# Side-chain substitutions in a minibinder against a Mut7-C RNase domain protein

The target is a Mut7-C RNase domain-containing protein from Chloroflexota, and the sequence shown may be one domain of it.

Target sequence: MKFLADSMLGSLAKWLRILGYDTLYFPNMEDSELARLAMKEGRVLLTRDQELARRKGLKALLIKSEKLQEQITQVFRELNLEKKNPFSRCPVCNTPLQPVDKEAVRGRVPAYVFETQDSFSICPGCQRIYWRGTHWQKMNETINHWIL

Starting minibinder, 64 residues: AKEVEEAIKEFRKWLDKNLKDENDIQQRKLFDDDVKEFRNEGLSDETFLGKIEDISYHIKQFIQ

The binder meets the target mainly through its second and third helices. Helix 2 runs from target Ser11, Trp15 and Leu68 toward a target helix bearing Thr134, His135, Lys138 and Met139. Binder helix 3 also touches that helix and extends across target Pro110, Tyr112 and the strand containing Ile129 and Trp131.

All structures and binding effects here are model predictions, and experiments might show something different. Each variant is compared with the parent sequence, meaning the best design up to that point.

## Q27N + T47A

Binder Gln27, in helix 2, hydrogen-bonds to target His135, while Thr47, in helix 3, grazes target Tyr112. Where Q27N + T47A is made, predicted affinity slips, and the parent is kept. The variant cannot be placed reliably on the target, so its contacts offer no explanation and neither substitution can be singled out.

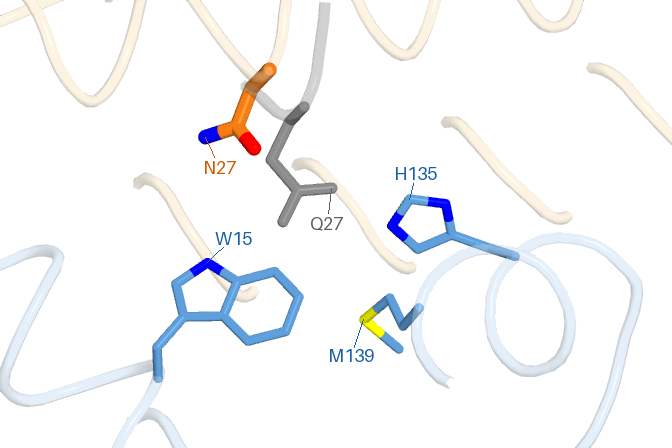
Q27N is shown near target Trp15, His135 and Met139, with the old side chain gray, the new one orange and target residues blue. Each close-up shows one of several predicted models, with close polar atoms joined by dashes; the discussion ignores those that don't recur across predictions.

## N23E

Binder Asn23, in helix 2, contacts target Ser11 and Trp15 through packing and hydrogen bonds. When N23E is introduced, the modelled complex is about as tight as before, so the parent stays. Glutamate keeps the Ser11 contacts but exchanges Trp15 for a salt bridge to target Lys14. The gain and loss may cancel.

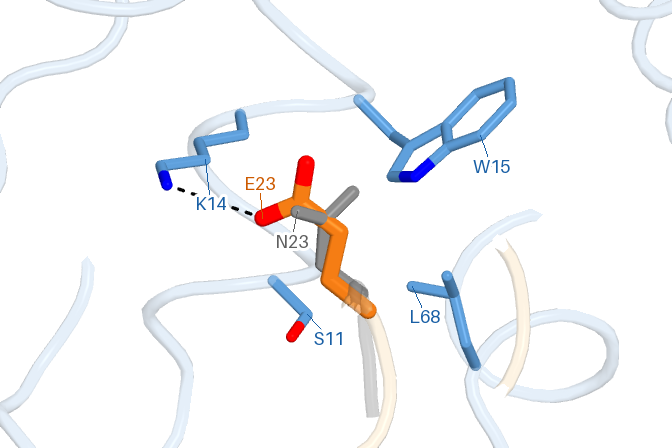
N23E is shown with target Ser11, Lys14, Trp15 and Leu68.

## L30Q

Binder Leu30, in helix 2, rests against target His135. As a result of L30Q, predicted affinity is neither gained nor lost, and leucine is retained. Glutamine finds no lasting partner, and hydrogen bonds rearrange around binder Asp21 and Asn23. The leucine's contact with His135 apparently contributes little in this parent.

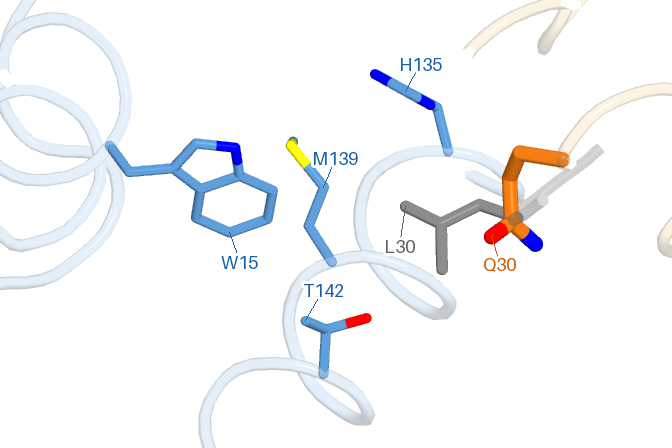
L30Q is shown with target Trp15, His135, Met139 and Thr142.

## E22Y

Binder Glu22, at the start of helix 2, lies against target Leu68. Given E22Y, computed binding drops, and the parent stands. No dependable structure of the complex emerges, leaving it unclear whether the added bulk or the missing charge matters.

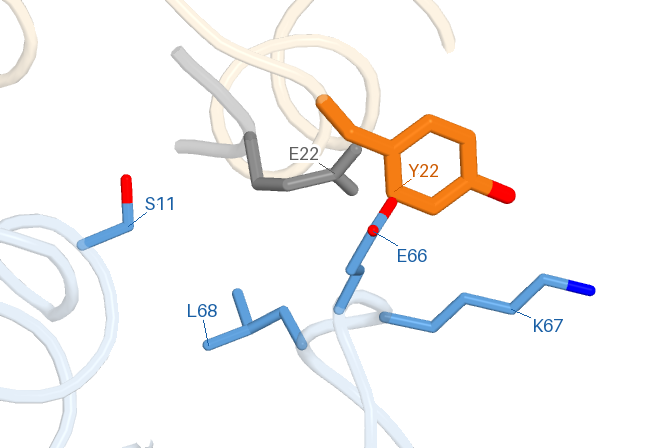
E22Y is shown with target Ser11, Glu66, Lys67 and Leu68.

## H58Q

Binder His58, in helix 3, leans on target His135. With H58Q, the predicted association seems to improve greatly, and this variant becomes the parent sequence.

Gln58 keeps the His135 contact, packs against target Trp131 and hydrogen-bonds to that residue's backbone. Its flexible, neutral amide probably reaches a main-chain partner that the rigid ring could not. Packing also spreads elsewhere: binder Asn23, Leu30 and Phe62 now meet target Lys14, Met139 and Tyr130, respectively.

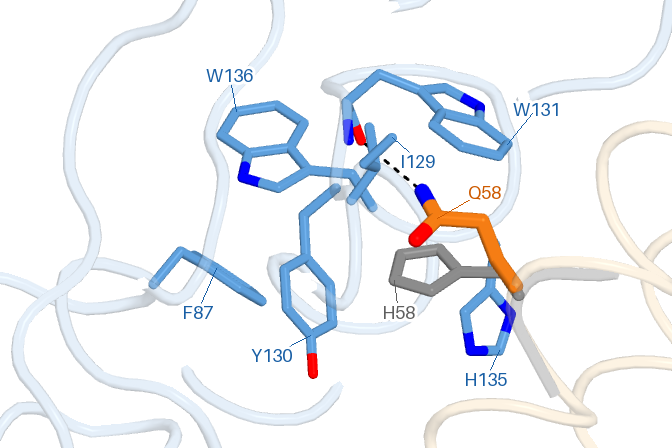
H58Q is shown with target Tyr130, Trp131, His135 and Trp136.

## Q58E

Q58E puts a carboxylate in place of the binder amide that bonds to the backbone of target Trp131. Where this substitution is made, predicted affinity falls, so Gln58 stays. Glutamate packs similarly but bonds instead to the backbone of target His135 and Trp136. Unlike an amide, a carboxylate cannot donate a hydrogen bond, and its charge may be costly to bury.

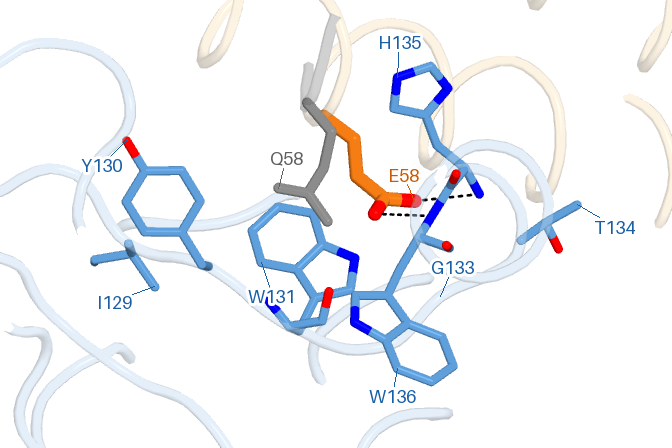
Q58E is shown with target Trp131, His135 and Trp136.

## Q61K + I63T

Near the end of helix 3, binder Gln61 touches target Arg128 and bonds to the backbone of target Ile129, while binder Ile63 brushes target Lys14. When Q61K + I63T is introduced, the modelled complex is weaker, and the pair is set aside.

Lys61 keeps the bond and packs along more of the strand, while Thr63 remains peripheral. A positive charge beside Arg128 could be unfavorable, as could threonine's lower helix propensity. Additional contacts need not mean a better design.

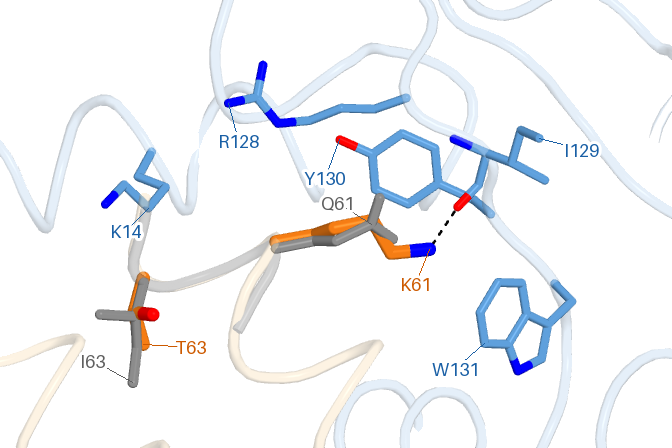
Q61K + I63T is shown with target Lys14 and Arg128 through Trp131.

## D34N + K51F

Binder Asp34, in helix 2, contacts target Lys138, and Lys51, in helix 3, contacts target Tyr112. As a result of D34N + K51F, much predicted affinity is lost, and the parent is unchanged.

Both new residues keep these partners, but binder Asn23 and Gln26 lose their packing against target Trp15. Removing a negative charge beside Lys138 may also hurt, although the two substitutions cannot be separated here.

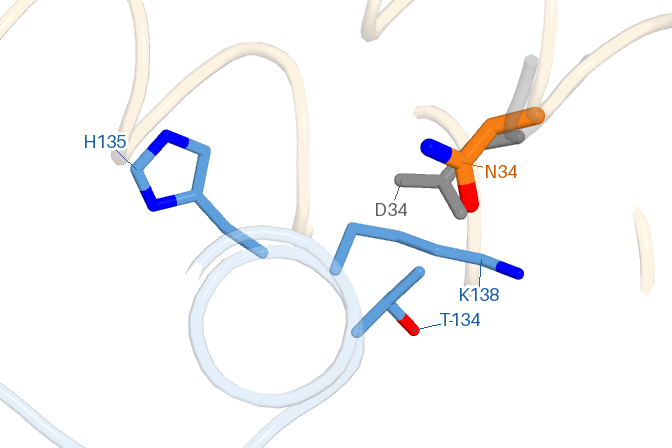
D34N is shown with target Thr134, His135 and Lys138.

## Q26N + D54A

Binder Gln26, in helix 2, lies against target Trp15 and Trp146. Binder Asp54, in helix 3, touches target Val113 and hydrogen-bonds to target Trp131. Given Q26N + D54A, computed binding declines, so the parent is kept.

The shorter Asn26 reaches neither of its former partners, and Ala54 only skims the target. Binder Glu22 and Asn23 lose contacts too. Loosening at the start of helix 2 is a plausible cause, but this pair alone cannot establish it.

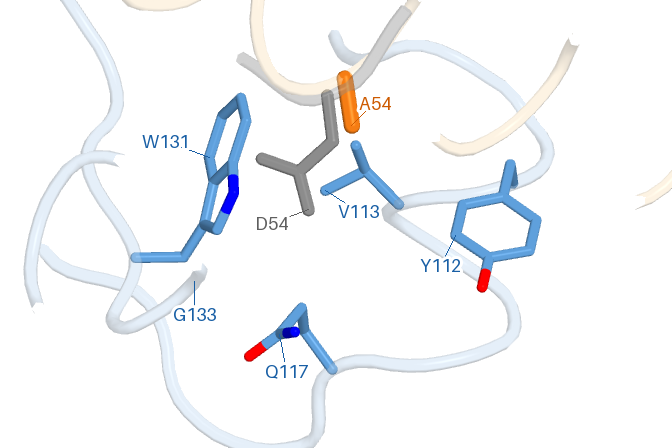
D54A is shown with target Tyr112, Val113 and Trp131.

## E22Q + N23E

In this parent, binder Glu22 touches target Lys67 and Leu68, and binder Asn23 touches target Ser11, Lys14 and Trp15. Both bond to Ser11 through their backbones. With E22Q + N23E, the predicted association seems to deteriorate sharply, and neither is adopted.

Gln22 bonds instead to the backbone of target Glu66 and Leu68, while Glu23 loses Trp15 without forming the Lys14 salt bridge. N23E alone was neutral in the earlier parent, which suggests that E22Q or the combination is responsible.

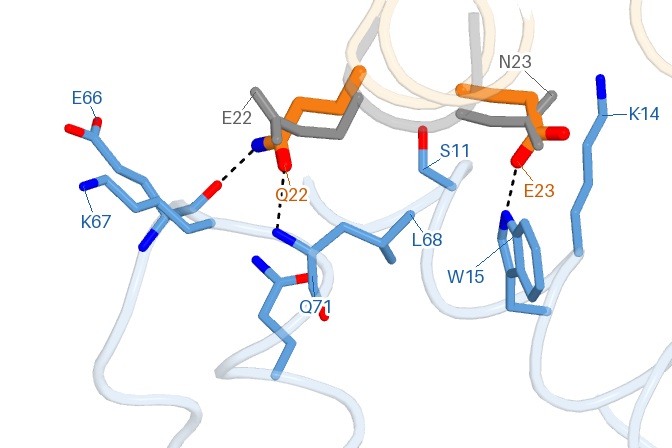
E22Q + N23E is shown with target Ser11, Lys14, Trp15 and Glu66 through Leu68.

## K51N

Binder Lys51 lies against the target's Tyr112. Where K51N is made, expected affinity slips, so lysine remains. Asparagine replaces the packing with a hydrogen bond to the tyrosine. Lysine's long, positively charged side chain may suit an aromatic neighbor better than a short amide does.

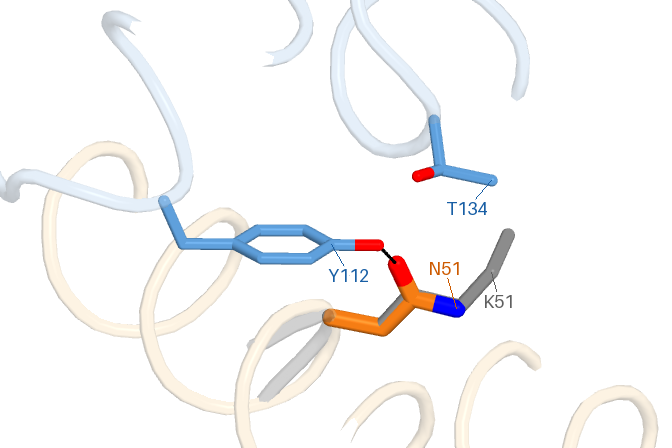
K51N is shown with target Tyr112 and Thr134.

## G50K

Binder Gly50, in helix 3, makes only glancing contact with target Tyr112. When G50K is introduced, the complex is predicted to be weaker, and glycine is kept. Lysine packs against the tyrosine, but binder Gln61 loses its bond to the backbone of target Ile129. The added bulk may nudge the helix out of position.

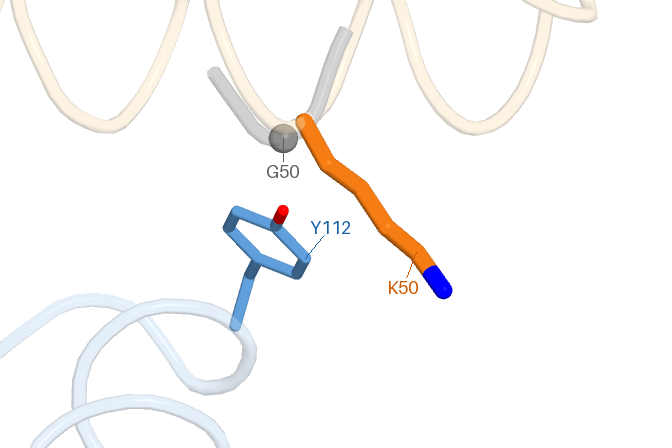
G50K is shown with target Tyr112.

## Q58N

Q58N removes one methylene from the binder side chain that bonds to the backbone of target Trp131. As a result, computed affinity is lost, and Gln58 is retained. Asparagine still touches target Trp131 and His135 but lacks the hydrogen bond, suggesting that the amide needs glutamine's reach.

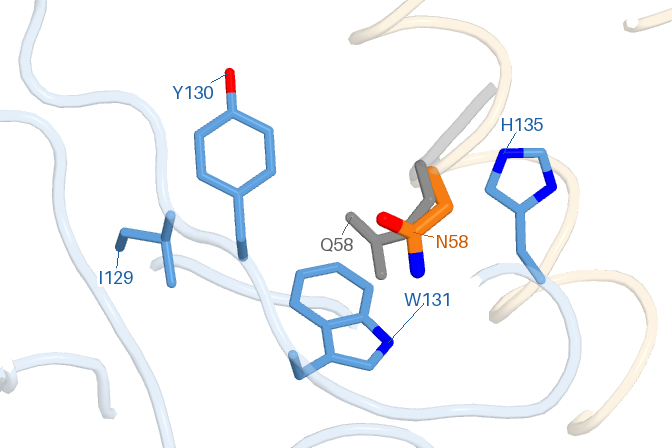
Q58N is shown with target Ile129, Tyr130, Trp131 and His135.

## I55R + I59V

In helix 3, binder Ile55 and Ile59 rest on target Thr134 and His135, respectively. Given I55R + I59V, predicted binding drops steeply, and both isoleucines stay.

Arg55 hydrogen-bonds to His135 and the Thr134 backbone, and Val59 still touches His135, but binder Leu30 loses target Met139. Accommodating a large charged group may cost more than its bonds repay, though the smaller valine could also contribute.

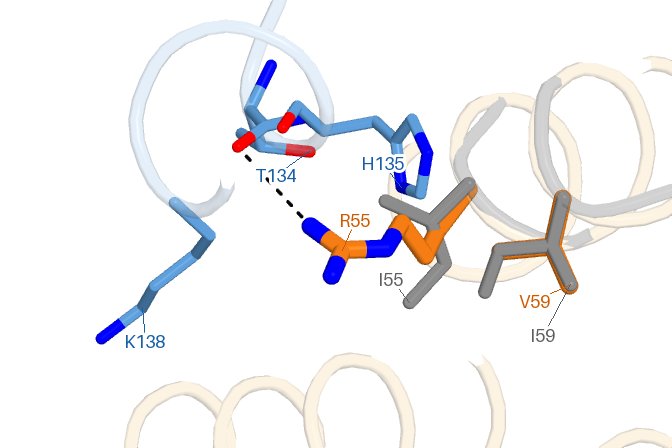
I55R + I59V is shown with target Thr134, His135 and Lys138.

## Q26R

Binder Gln26 spans target Trp15 and Trp146. With Q26R, the modelled association seems to hold, and the parent is not replaced. Arginine keeps only Trp146, while other contacts shift, including a new salt bridge from binder Asp34 to target Lys138. A side chain long enough to reach Trp146 may suffice here.

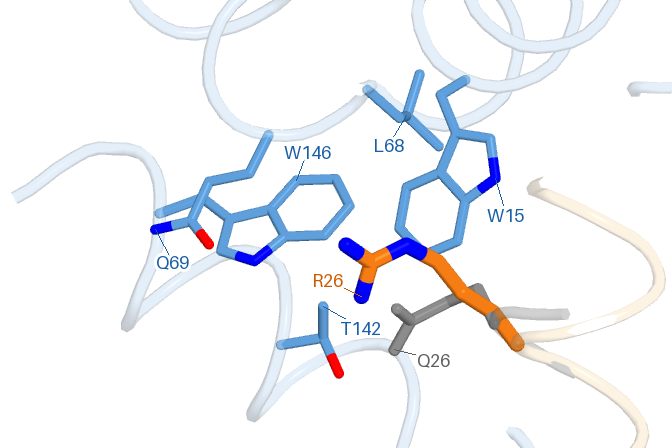
Q26R is shown with target Trp15, Thr142 and Trp146.

## L30I

Binder Leu30 now contacts target His135, Lys138 and Met139. Where L30I is made, predicted affinity climbs, and this variant becomes the parent sequence.

Isoleucine keeps Lys138 and Met139 but leaves His135, and binder Asp34 gains a hydrogen bond to target Thr134. Leucine and isoleucine are nonpolar isomers, so the benefit probably comes from shape: branching nearer the backbone may seat helix 2 better.

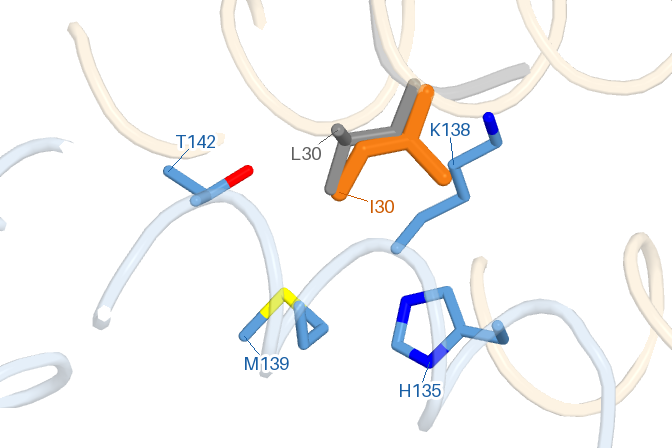
L30I is shown with target His135, Lys138, Met139 and Thr142.

## E22V + I30E

Binder Glu22 touches target Leu68, and binder Ile30 sits against target Lys138 and Met139. When E22V + I30E is introduced, the modelled complex is far weaker, and the parent stands.

Neither new residue holds a steady contact, and binder Asn23 loses packing against target Ser11 and Trp15. Glu30 forms no salt bridge despite the nearby lysine. Helix 2 probably loses support at both positions, in unknown proportions.

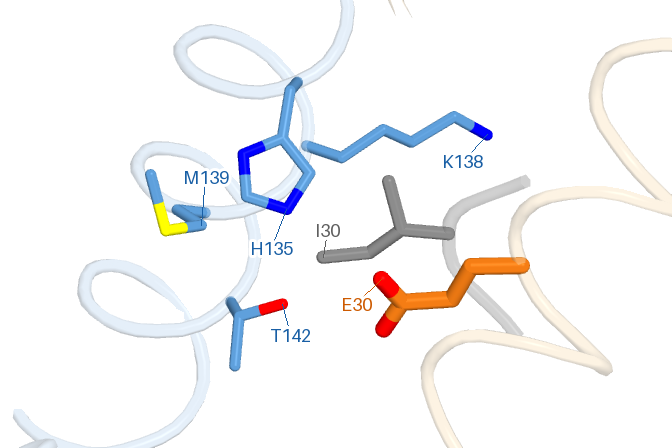
I30E is shown with target His135, Lys138, Met139 and Thr142.

## A1G + D54A

Binder Ala1, at the N terminus, has no lasting target contact, while binder Asp54 touches target Val113 and Trp131 and hydrogen-bonds to the latter. As a result of A1G + D54A, predicted affinity is gained, and both enter the parent sequence.

Ala54 hardly reaches the target, but binder Ile30 gains target His135, binder Asp34 forms a salt bridge with target Lys138, and binder Glu22 bonds to the backbone of target Leu68. Aspartate's hydrogen bond may not have repaid the cost of stripping water from its charge. Location makes D54A the likelier contributor, though it is never tested alone. This also points toward Q26N as the liability in Q26N + D54A, with the caveat that the parents differ.

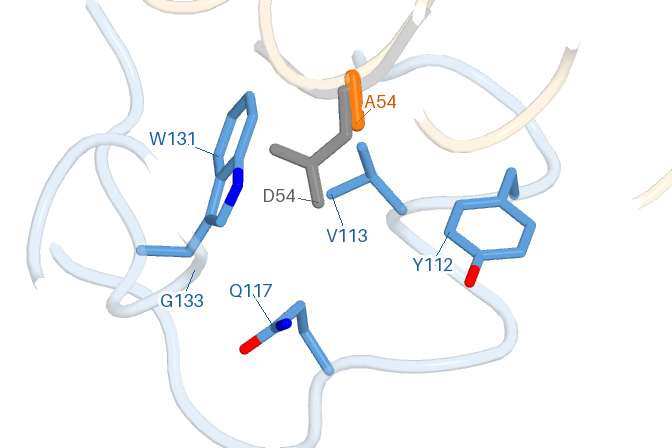
D54A is shown with target Tyr112, Val113, Gln117 and Trp131.

## Y57M

Binder Tyr57, in helix 3, lies against target Pro110 and Trp131 and bonds to the backbone of target Arg108. Given Y57M, computed binding stays level, so tyrosine is kept. Methionine loses the bond but preserves the packing and adds target Val109, suggesting that nonpolar coverage can serve about as well.

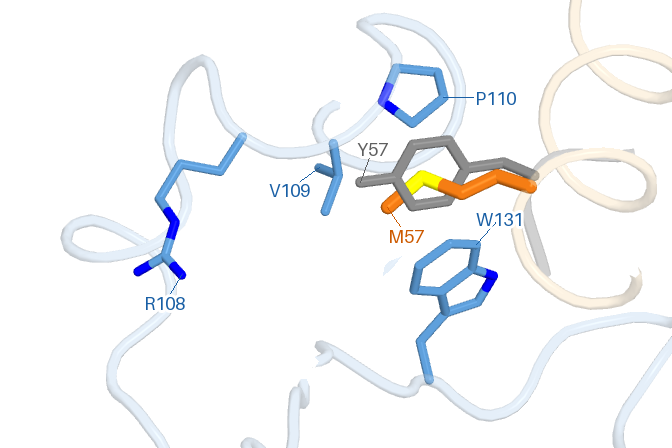
Y57M is shown with target Arg108, Val109, Pro110 and Trp131.

## The resulting design and the target's preferences

The best design carries A1G + L30I + D54A + H58Q and is predicted to bind far better than the start, with a confidently modelled interface.

Final sequence: GKEVEEAIKEFRKWLDKNLKDENDIQQRKIFDDDVKEFRNEGLSDETFLGKIEAISYQIKQFIQ

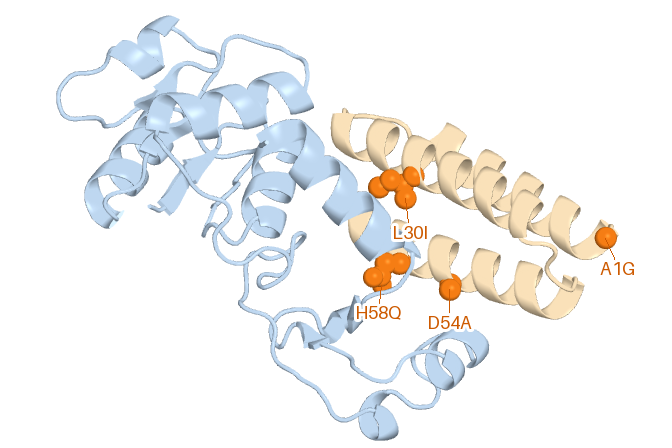
The final complex is shown with the target pale blue, the binder pale orange and side chains that differ from the start as orange spheres.

On binder helix 3, the predictions most clearly favor glutamine at 58, a neutral amide long enough to reach the backbone of target Trp131. They also favor lysine at 51 against target Tyr112, glycine at 50, and tyrosine or methionine at 57. Paired substitutions give less direct support to Ala54, Ile55, Ile59 and Gln61. Binder Phe62 packs among target Ile18, Pro91, Tyr130, His135 and Met139, but is never varied.

On helix 2, the predictions favor isoleucine at 30 against target Lys138 and Met139, a long side chain at 26 reaching target Trp146, and glutamate at 22 beside target Lys67 and Leu68. Binder Asn23, Gln27 and Asp34 supply polar contacts to target Trp15, His135 and Lys138, respectively, though their individual value is less certain.

The predictions disfavor histidine, asparagine or glutamate at binder position 58, tyrosine at 22, lysine at 50 and asparagine at 51. Paired variants also caution against charge at 30 or 55 and shorter amides at 26 or 27. At this site, suitable length and shape appear to be better guides than added hydrogen bonds alone.